# Editing a nanobody against a ModE family regulator

The target is a putative ModE family transcriptional regulator from Pseudomonadota.

Target sequence: MMNDPRISLRLHFESGLTFGRGKADLLQAIDEEGSISAAGRRMGMSYRRAWSLVEEMNLHFATPLVDSSRGGAKGGGAQLTERGRQALSDYRALEALLRDQGAGLLARLRGSQRSASS

Starting nanobody, numbered sequentially along the chain: QVQLQESGGGLVQAGGSLRLSCAVSGIISNKYLSYWYRQAPGKQRELVAIIISKDITYYADSAKGRFTISRDNTKNTVYLQMDNLKPEDTAVYYCNAQTKSTSYWGQGTQVTVSS

Predicted structure:
């Protein structure tokens, strides 16, 4: 009756970027909140950390994933670019495929675990 | 506690349309991702569509251009609008809600497309 193992999907690009659930969740929060600071608050991370993750992603993709106002570091909110939307949707689709296509393997791995002693 | 109730399936002629609904209870509307899957007799279940946010979606190739996933957060309900239906779309359609820790499934709704 217990849960299958949770999958933690992290992509490692040749550029050195890693892209996992944390970055995907941040992109989604930015899309839904319309600002990096609100997204950070929703995720329980500092503004500095949220902004650092956005900068990292924008540096490593050919075009930015997040567009914050062209009026400088301050100004308006933030939104995903088309590249950002595509990256997020691709990541979520990969997560779904792994969970669905791998369900039998996950169940077999779960079934081979030693019974919980506590 | 968490319940997903699908509705809207039925029999339709090829070229027709159906709108599936999935009412979600027991989860806060902004804390889960929503999916539609389908399973035809004798085939493996396949992903049809994902709604990540109001403007960010994913569609399998078989659904692109014909199906539209959407979500009404005030009703905590996910929809799949299916247009230009074909006999090969005949399947049981399942909604799925994925939180950070747990996946929840509805019981499925039958869609049958006659030629």
């Amino acid at each position: 009756m217990m849960n299958d193992p949770r999958i933690s999907l992290r992509l490692h690009f040749e550029s050195g970027l890693t892209f996992g659930r944390g970055k995907a969740d941040l992109l989604q929060a930015i899309d839904e909140e319309g600002s990096i600071s609100a997204a950070g608050r929703r995720m329980g991370m500092s503004y500095r950390r949220a902004w650092s993750l956005v900068e990292e992603m924008n540096l490593h993709f050919a075009t930015p994933l997040v567009d914050s106002s062209r009026g400088g570091a301050k100004g308006g909110g933030a939104q995903l670019t088309e590249r950002g939307r595509q990256a997020l949707s691709d990541y979520r689709a990969l997560e779904a495929l792994l969970r669905d296509q791998g369900a039998g393997l996950l169940a077999r791995l779960r079934g081979s675990q030693r019974s919980a002693s506590s | 506690q968490v319940q997903l109730q699908e509705s809207g399936g039925g029999l339709v002629q090829a070229g027709g349309s159906l709108r599936l609904s999935c009412a979600v209870s027991g989860i806060i509307s902004n804390k889960y991702l929503s999916y539609w899957y389908r399973q035809a007799p004798g085939k493996q279940r396949e992903l049809v569509a994902i709604i990540i946010s109001k403007d960010i979606t994913y569609y399998a190739d078989s659904a692109k251009g014909r199906f539209t996933i959407s979500r009404d957060n005030t009703k905590n309900t996910v929809y799949l609008q299916m247009d230009n239906l074909k006999p090969e779309d005949t399947a049981v359609y399942y909604c799925n809600a994925q939180t950070k820790s747990t996946s929840y499934w509805g019981q499925g709704t039958q869609v049958t497309v006659s030629s």

All structures and binding outcomes here are computed predictions, and none comes from an experiment.

## 1. p.Ile52Lys

Problem: The binder's Ile52, in CDR2, nestles against target Gln28, Leu88, Ser89 and Arg92, with a backbone hydrogen bond to Gln28. Does the p.Ile52Lys variant outperform the starting baseline at binding?

Solution: No, it is predicted to underperform badly. No reliable binding pose emerges, perhaps because a charged lysine fits poorly beside the target's nonpolar Leu88 and positive Arg92.

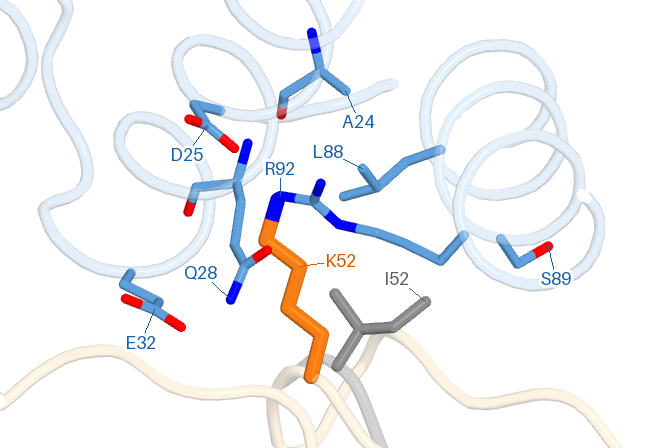
The p.Ile52Lys variant overlaid on the baseline pose near target Gln28, Leu88 and Arg92, with the old side chain gray, the new orange and the target blue. The close-ups each come from a single predicted structure, whose polar contacts are dashed; the discussion ignores those that don't recur across predictions.

## 2. p.Ser53Thr

Problem: The binder's Ser53 hydrogen bonds to target Asp31. Does binding get worse or better with p.Ser53Thr?

Solution: Far better, the prediction says, and this becomes the baseline. Thr53 keeps the bond and also rests against target Gln28, Asp31 and Glu32, so its extra methyl probably improves the fit. Binder Asp55, however, now sits near the similarly negative Asp31.

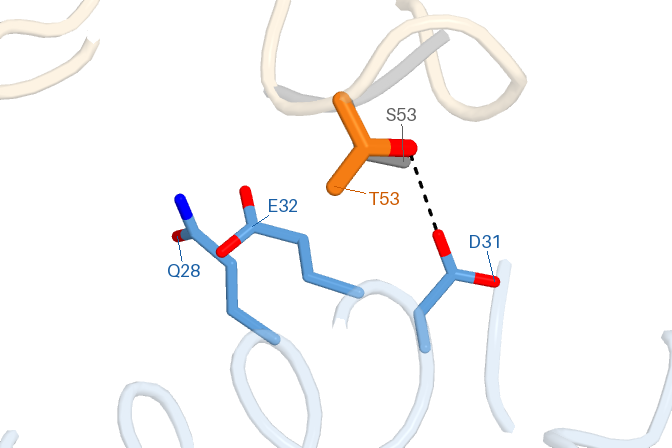
p.Ser53Thr with target Gln28, Asp31 and Glu32.

## 3. p.Asn96Arg

Problem: In CDR3, binder Asn96 hydrogen bonds to target Arg99. Does p.Asn96Arg make the nanobody bind better?

Solution: No, it is predicted to bind worse. Arg96 puts a positive charge beside target Arg99, binder Gln98 loses its hold on that residue, and binder Lys31 approaches target Arg42. Charge repulsion is the likely cost.

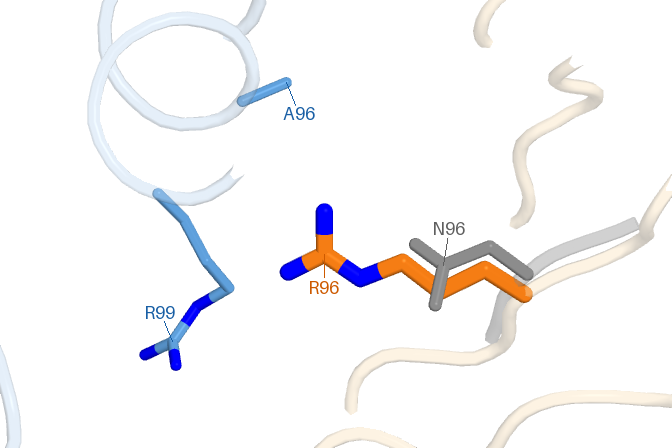
p.Asn96Arg with target Ala96 and Arg99.

## 4. p.Tyr58Trp

Problem: The binder's Tyr58, in CDR2, lies against target Ala93. Does p.Tyr58Trp improve affinity?

Solution: Yes, predicted affinity improves, and the edit joins the baseline. Trp58 covers target Ser89 as well as Ala93, while binder Leu47 gains contact with target Leu97. The broader ring plausibly suits a stretch of helix with small side chains.

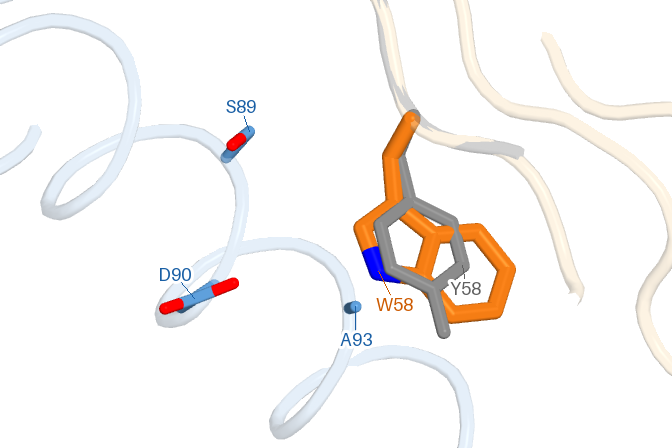
p.Tyr58Trp with target Ser89, Asp90 and Ala93.

## 5. p.Tyr35Phe

Problem: In CDR1, binder Tyr35 leans on target Ala96. Does the p.Tyr35Phe variant outperform the baseline?

Solution: No, they are predicted to perform alike, so tyrosine stays. Phe35 makes the same contact, suggesting that the hydroxyl adds little.

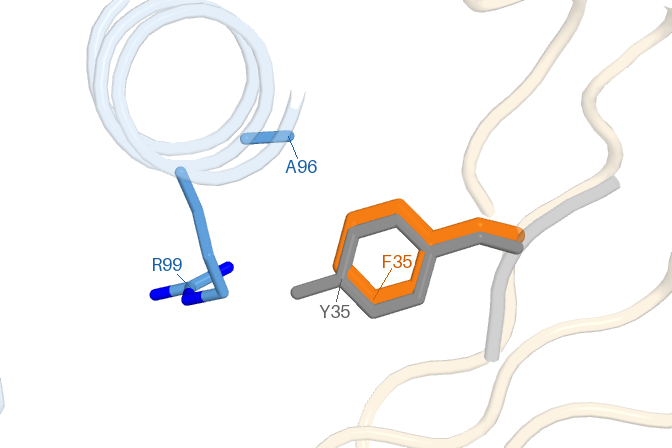
p.Tyr35Phe with target Ala96 and Arg99.

## 6. p.Ser103Thr

Problem: The binder's Ser103, in CDR3, has no lasting contact with the target. Is binding worse or better with p.Ser103Thr?

Solution: Worse, by prediction. Thr103 only grazes target Arg99, which does not explain the loss.

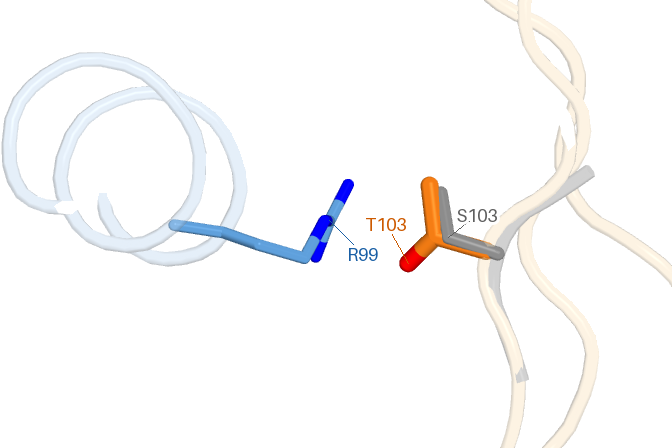
p.Ser103Thr with target Arg99.

## 7. p.Leu33Val/p.Tyr35Trp/p.Ile50Leu

Problem: Binder Leu33, Tyr35 and Ile50 meet target Arg92, Ala96 and Ala93, respectively. Does p.Leu33Val/p.Tyr35Trp/p.Ile50Leu make the nanobody bind better?

Solution: No, modelled binding is worse. Val33 only brushes target Gln28 and Arg92, and Leu50 shifts onto Arg92. Trp35 adds a hydrogen bond to target Asp100, but binder Arg45 loses its salt bridge there, and CDR2 loosens on target Gln28. Together, the reshaped side chains may disturb how the binder sits.

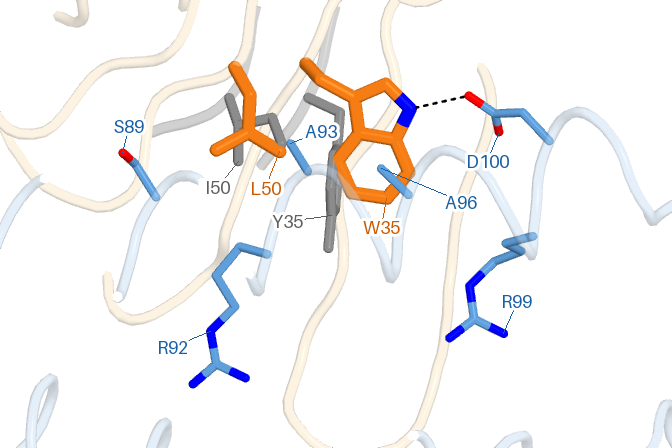
p.Ile50Leu and p.Tyr35Trp with target Arg92, Ala93, Ala96 and Asp100.

## 8. p.Thr53Arg/p.Gln98Glu/p.Lys100Gln

Problem: Binder Thr53 and Gln98 hydrogen bond to target Asp31 and Arg99, respectively, while binder Lys100 skims target Arg6 and Arg21. Does p.Thr53Arg/p.Gln98Glu/p.Lys100Gln improve affinity?

Solution: No, predicted affinity drops. Salt bridges form from Arg53 to target Asp31 and from binder Asp55 to target Arg85. Yet Glu98 hardly reaches Arg99, Gln100 holds nothing, and binder Ile52 loses its backbone bond. These losses may outweigh the new charge pairs.

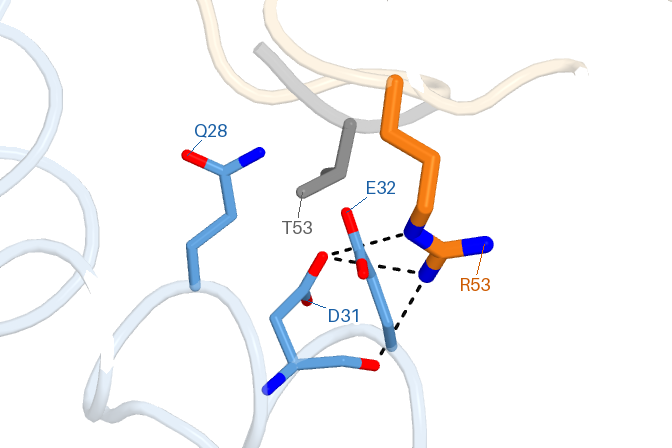
p.Thr53Arg with target Gln28, Asp31 and Glu32.

## 9. p.Thr102Asp

Problem: In CDR3, binder Thr102 makes no consistent target contact. Does the p.Thr102Asp variant outperform the baseline?

Solution: No, their computed binding is alike, and the baseline stands. Asp102 just brushes target Asn3, probably too lightly to matter.

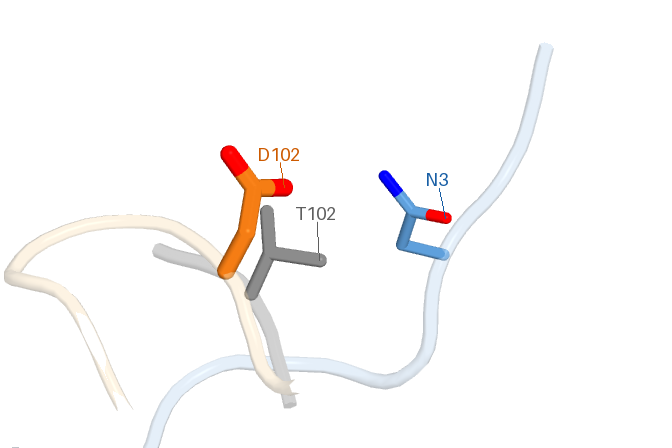
p.Thr102Asp with target Asn3.

## 10. p.Ile52Gln

Problem: Binder Ile52 still sits among target Gln28, Leu88, Ser89 and Arg92. Does binding get worse or better with p.Ile52Gln?

Solution: Far worse, according to the prediction, with no trustworthy pose. Neutral glutamine fails as lysine does, which suggests that this site needs a nonpolar side chain.

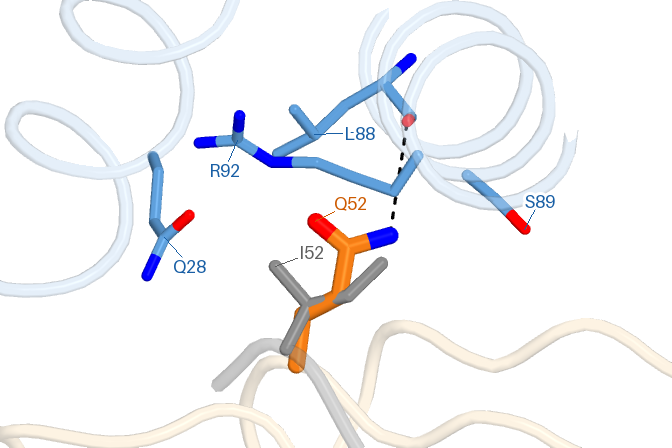
p.Ile52Gln with target Gln28, Leu88, Ser89 and Arg92.

## 11. p.Ile52Thr/p.Gln98Met/p.Lys100Arg

Problem: Binder Ile52 occupies that same site, Gln98 bonds to target Arg99, and Lys100 skims target Arg6 and Arg21. Does p.Ile52Thr/p.Gln98Met/p.Lys100Arg make the nanobody bind better?

Solution: No, it is expected to bind far worse, and its placement becomes uncertain. Losing Ile52 is the likeliest cause given the earlier variants, though the other edits may contribute.

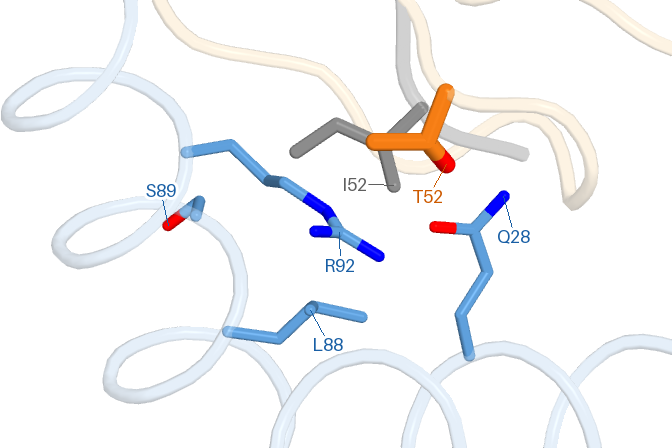
p.Ile52Thr overlaid on the baseline pose, with target Gln28, Leu88, Ser89 and Arg92.

## 12. p.Thr53Leu/p.Ile56Leu/p.Thr57Ala

Problem: In the binder's CDR2, Thr53 bonds to target Asp31, Ile56 rests on target Asp31 and Arg85, and Thr57 grazes target Ser89. Does p.Thr53Leu/p.Ile56Leu/p.Thr57Ala improve affinity?

Solution: No, computed affinity drops. Leu53 reaches target Arg85 and Leu88 but cannot make the Asp31 bond, Leu56 keeps only Arg85, and Ala57 falls out of contact. Binder Trp58 also leaves Ser89. These losses apparently outweigh new links from binder Tyr37 and Asp55 to target Arg99 and Arg85.

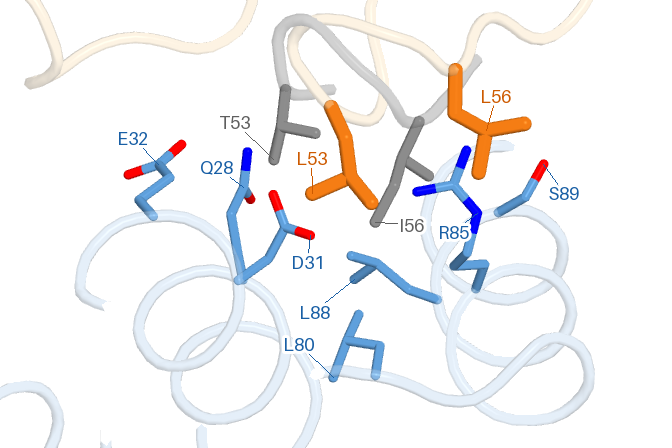
p.Thr53Leu and p.Ile56Leu with target Gln28, Asp31, Arg85 and Leu88.

## 13. p.Leu33Phe

Problem: In CDR1, binder Leu33 lies against target Arg92. Does the p.Leu33Phe variant outperform the baseline?

Solution: No, it underperforms by a wide predicted margin. Phe33 touches both target Arg92 and Gln28, so the contacts alone do not explain this. The rigid ring might crowd the site it shares with binder Ile52.

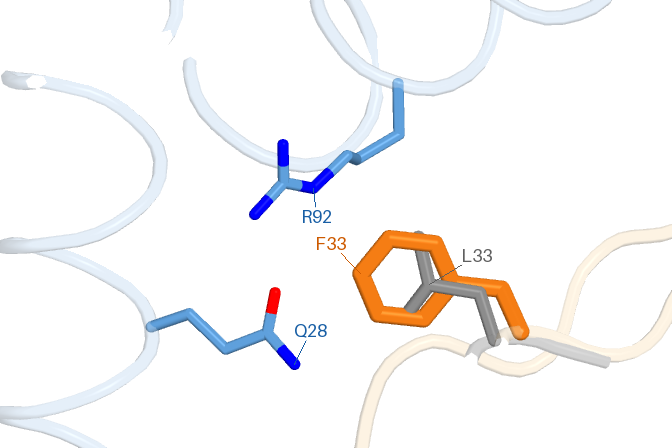
p.Leu33Phe with target Gln28 and Arg92.

## 14. p.Leu33Met

Problem: With binder Leu33 still resting on target Arg92, does p.Leu33Met make binding worse or better?

Solution: Neither, the prediction suggests, so leucine stays. Met33 keeps the Arg92 contact, probably because a flexible chain of similar size fits the same space.

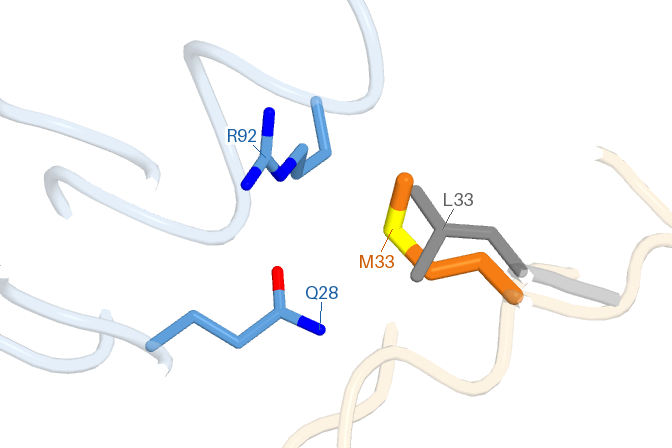
p.Leu33Met with target Gln28 and Arg92.

## 15. p.Ile28Pro/p.Ile56Thr/p.Gln98Lys

Problem: On the binder, Ile28 has no stable target contact, Ile56 meets target Asp31 and Arg85, and Gln98 bonds to target Arg99. Does p.Ile28Pro/p.Ile56Thr/p.Gln98Lys make the nanobody bind better?

Solution: No, predicted binding is far worse. Thr56 hydrogen bonds to Asp31 and touches target Arg85 and Leu88, but Lys98 sets a positive charge against Arg99, and CDR2 loosens on target Gln28. Repulsion is a plausible cause, although Pro28, still out of contact, could also distort CDR1.

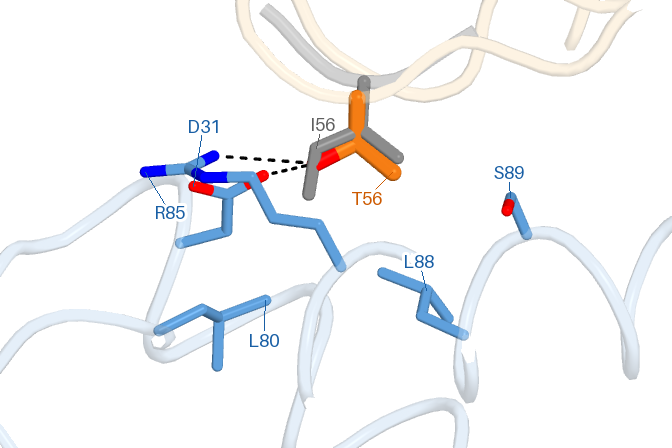
p.Ile56Thr with target Asp31, Arg85 and Leu88.

## 16. p.Tyr32Pro/p.Asp55Lys/p.Ile56Thr

Problem: On the binder, Tyr32 makes no regular target contact, Asp55 lies near target Asp31, and Ile56 rests on target Asp31 and Arg85. Does p.Tyr32Pro/p.Asp55Lys/p.Ile56Thr improve affinity?

Solution: Yes, predicted affinity improves, and all three edits enter the baseline. Lys55 settles against Asp31, while Thr56 hydrogen bonds to it and touches target Arg85 and Leu88. Pro32 stays out of contact, and binder Ile52 loses its backbone bond. Relieving repulsion and adding a hydroxyl near Asp31 may both help, but no edit is tested alone.

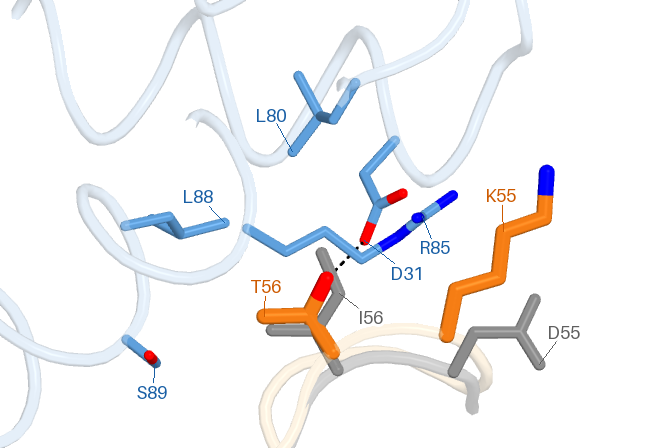
p.Ile56Thr and p.Asp55Lys with target Asp31, Arg85 and Leu88.

## 17. p.Thr102Val

Problem: Binder Thr102 now lightly brushes target Asn3. Does the p.Thr102Val variant outperform the baseline?

Solution: No, they are predicted to bind alike, and threonine stays. Val102 makes no persistent contact, again suggesting a peripheral position.

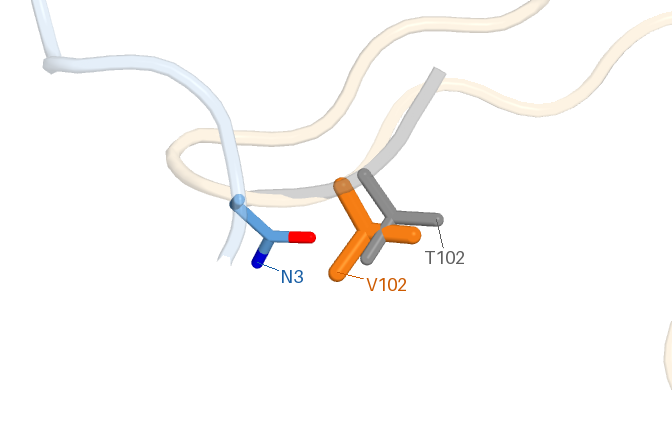
p.Thr102Val with target Asn3.

## What this target wants from a binder

The best design carries p.Tyr32Pro/p.Ser53Thr/p.Asp55Lys/p.Ile56Thr/p.Tyr58Trp. It is predicted to bind far better than the starting nanobody, with a confidently modelled interface.

Final sequence: QVQLQESGGGLVQAGGSLRLSCAVSGIISNKPLSYWYRQAPGKQRELVAIIITKKTTWYADSAKGRFTISRDNTKNTVYLQMDNLKPEDTAVYYCNAQTKSTSYWGQGTQVTVSS

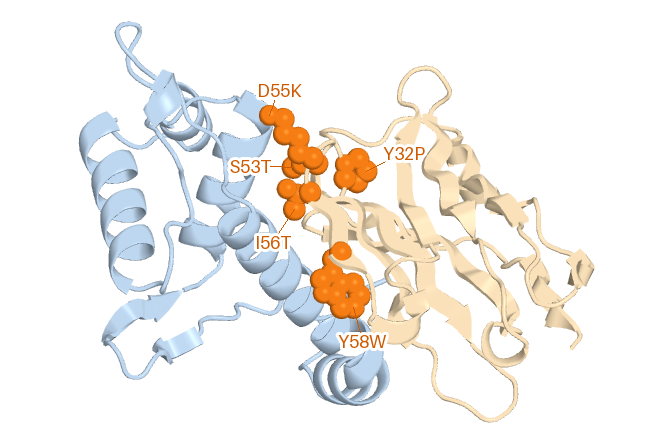
The final complex, with the target pale blue, the binder pale orange and the changed side chains as orange spheres.

The predictions favor a nonpolar center laid across the target's helices. Binder Ile52 anchors it among target Gln28, Leu88, Ser89 and Arg92. Leucine or methionine at binder position 33 suits target Arg92, tyrosine or phenylalanine at 35 suits target Ala96, and tryptophan at 58 covers target Ser89 and Ala93. Binder Leu47 and Ile50 complete this surface.

Around target Asp31, the favored chemistry is small and polar: threonine at binder position 53 and, as part of a combined change, Thr56 with Lys55 in place of an acid. At the other end, the best design keeps neutral Asn96 and Gln98 near target Arg99, while framework Tyr37 and Arg45 hold target Asp100.

The predictions argue against polar or charged replacements for binder Ile52, phenylalanine at 33, positive charge near target Arg99 and, for unclear reasons, threonine at binder position 103. A new salt bridge or hydrogen bond is no guarantee of better predicted binding when established contacts are lost along with it.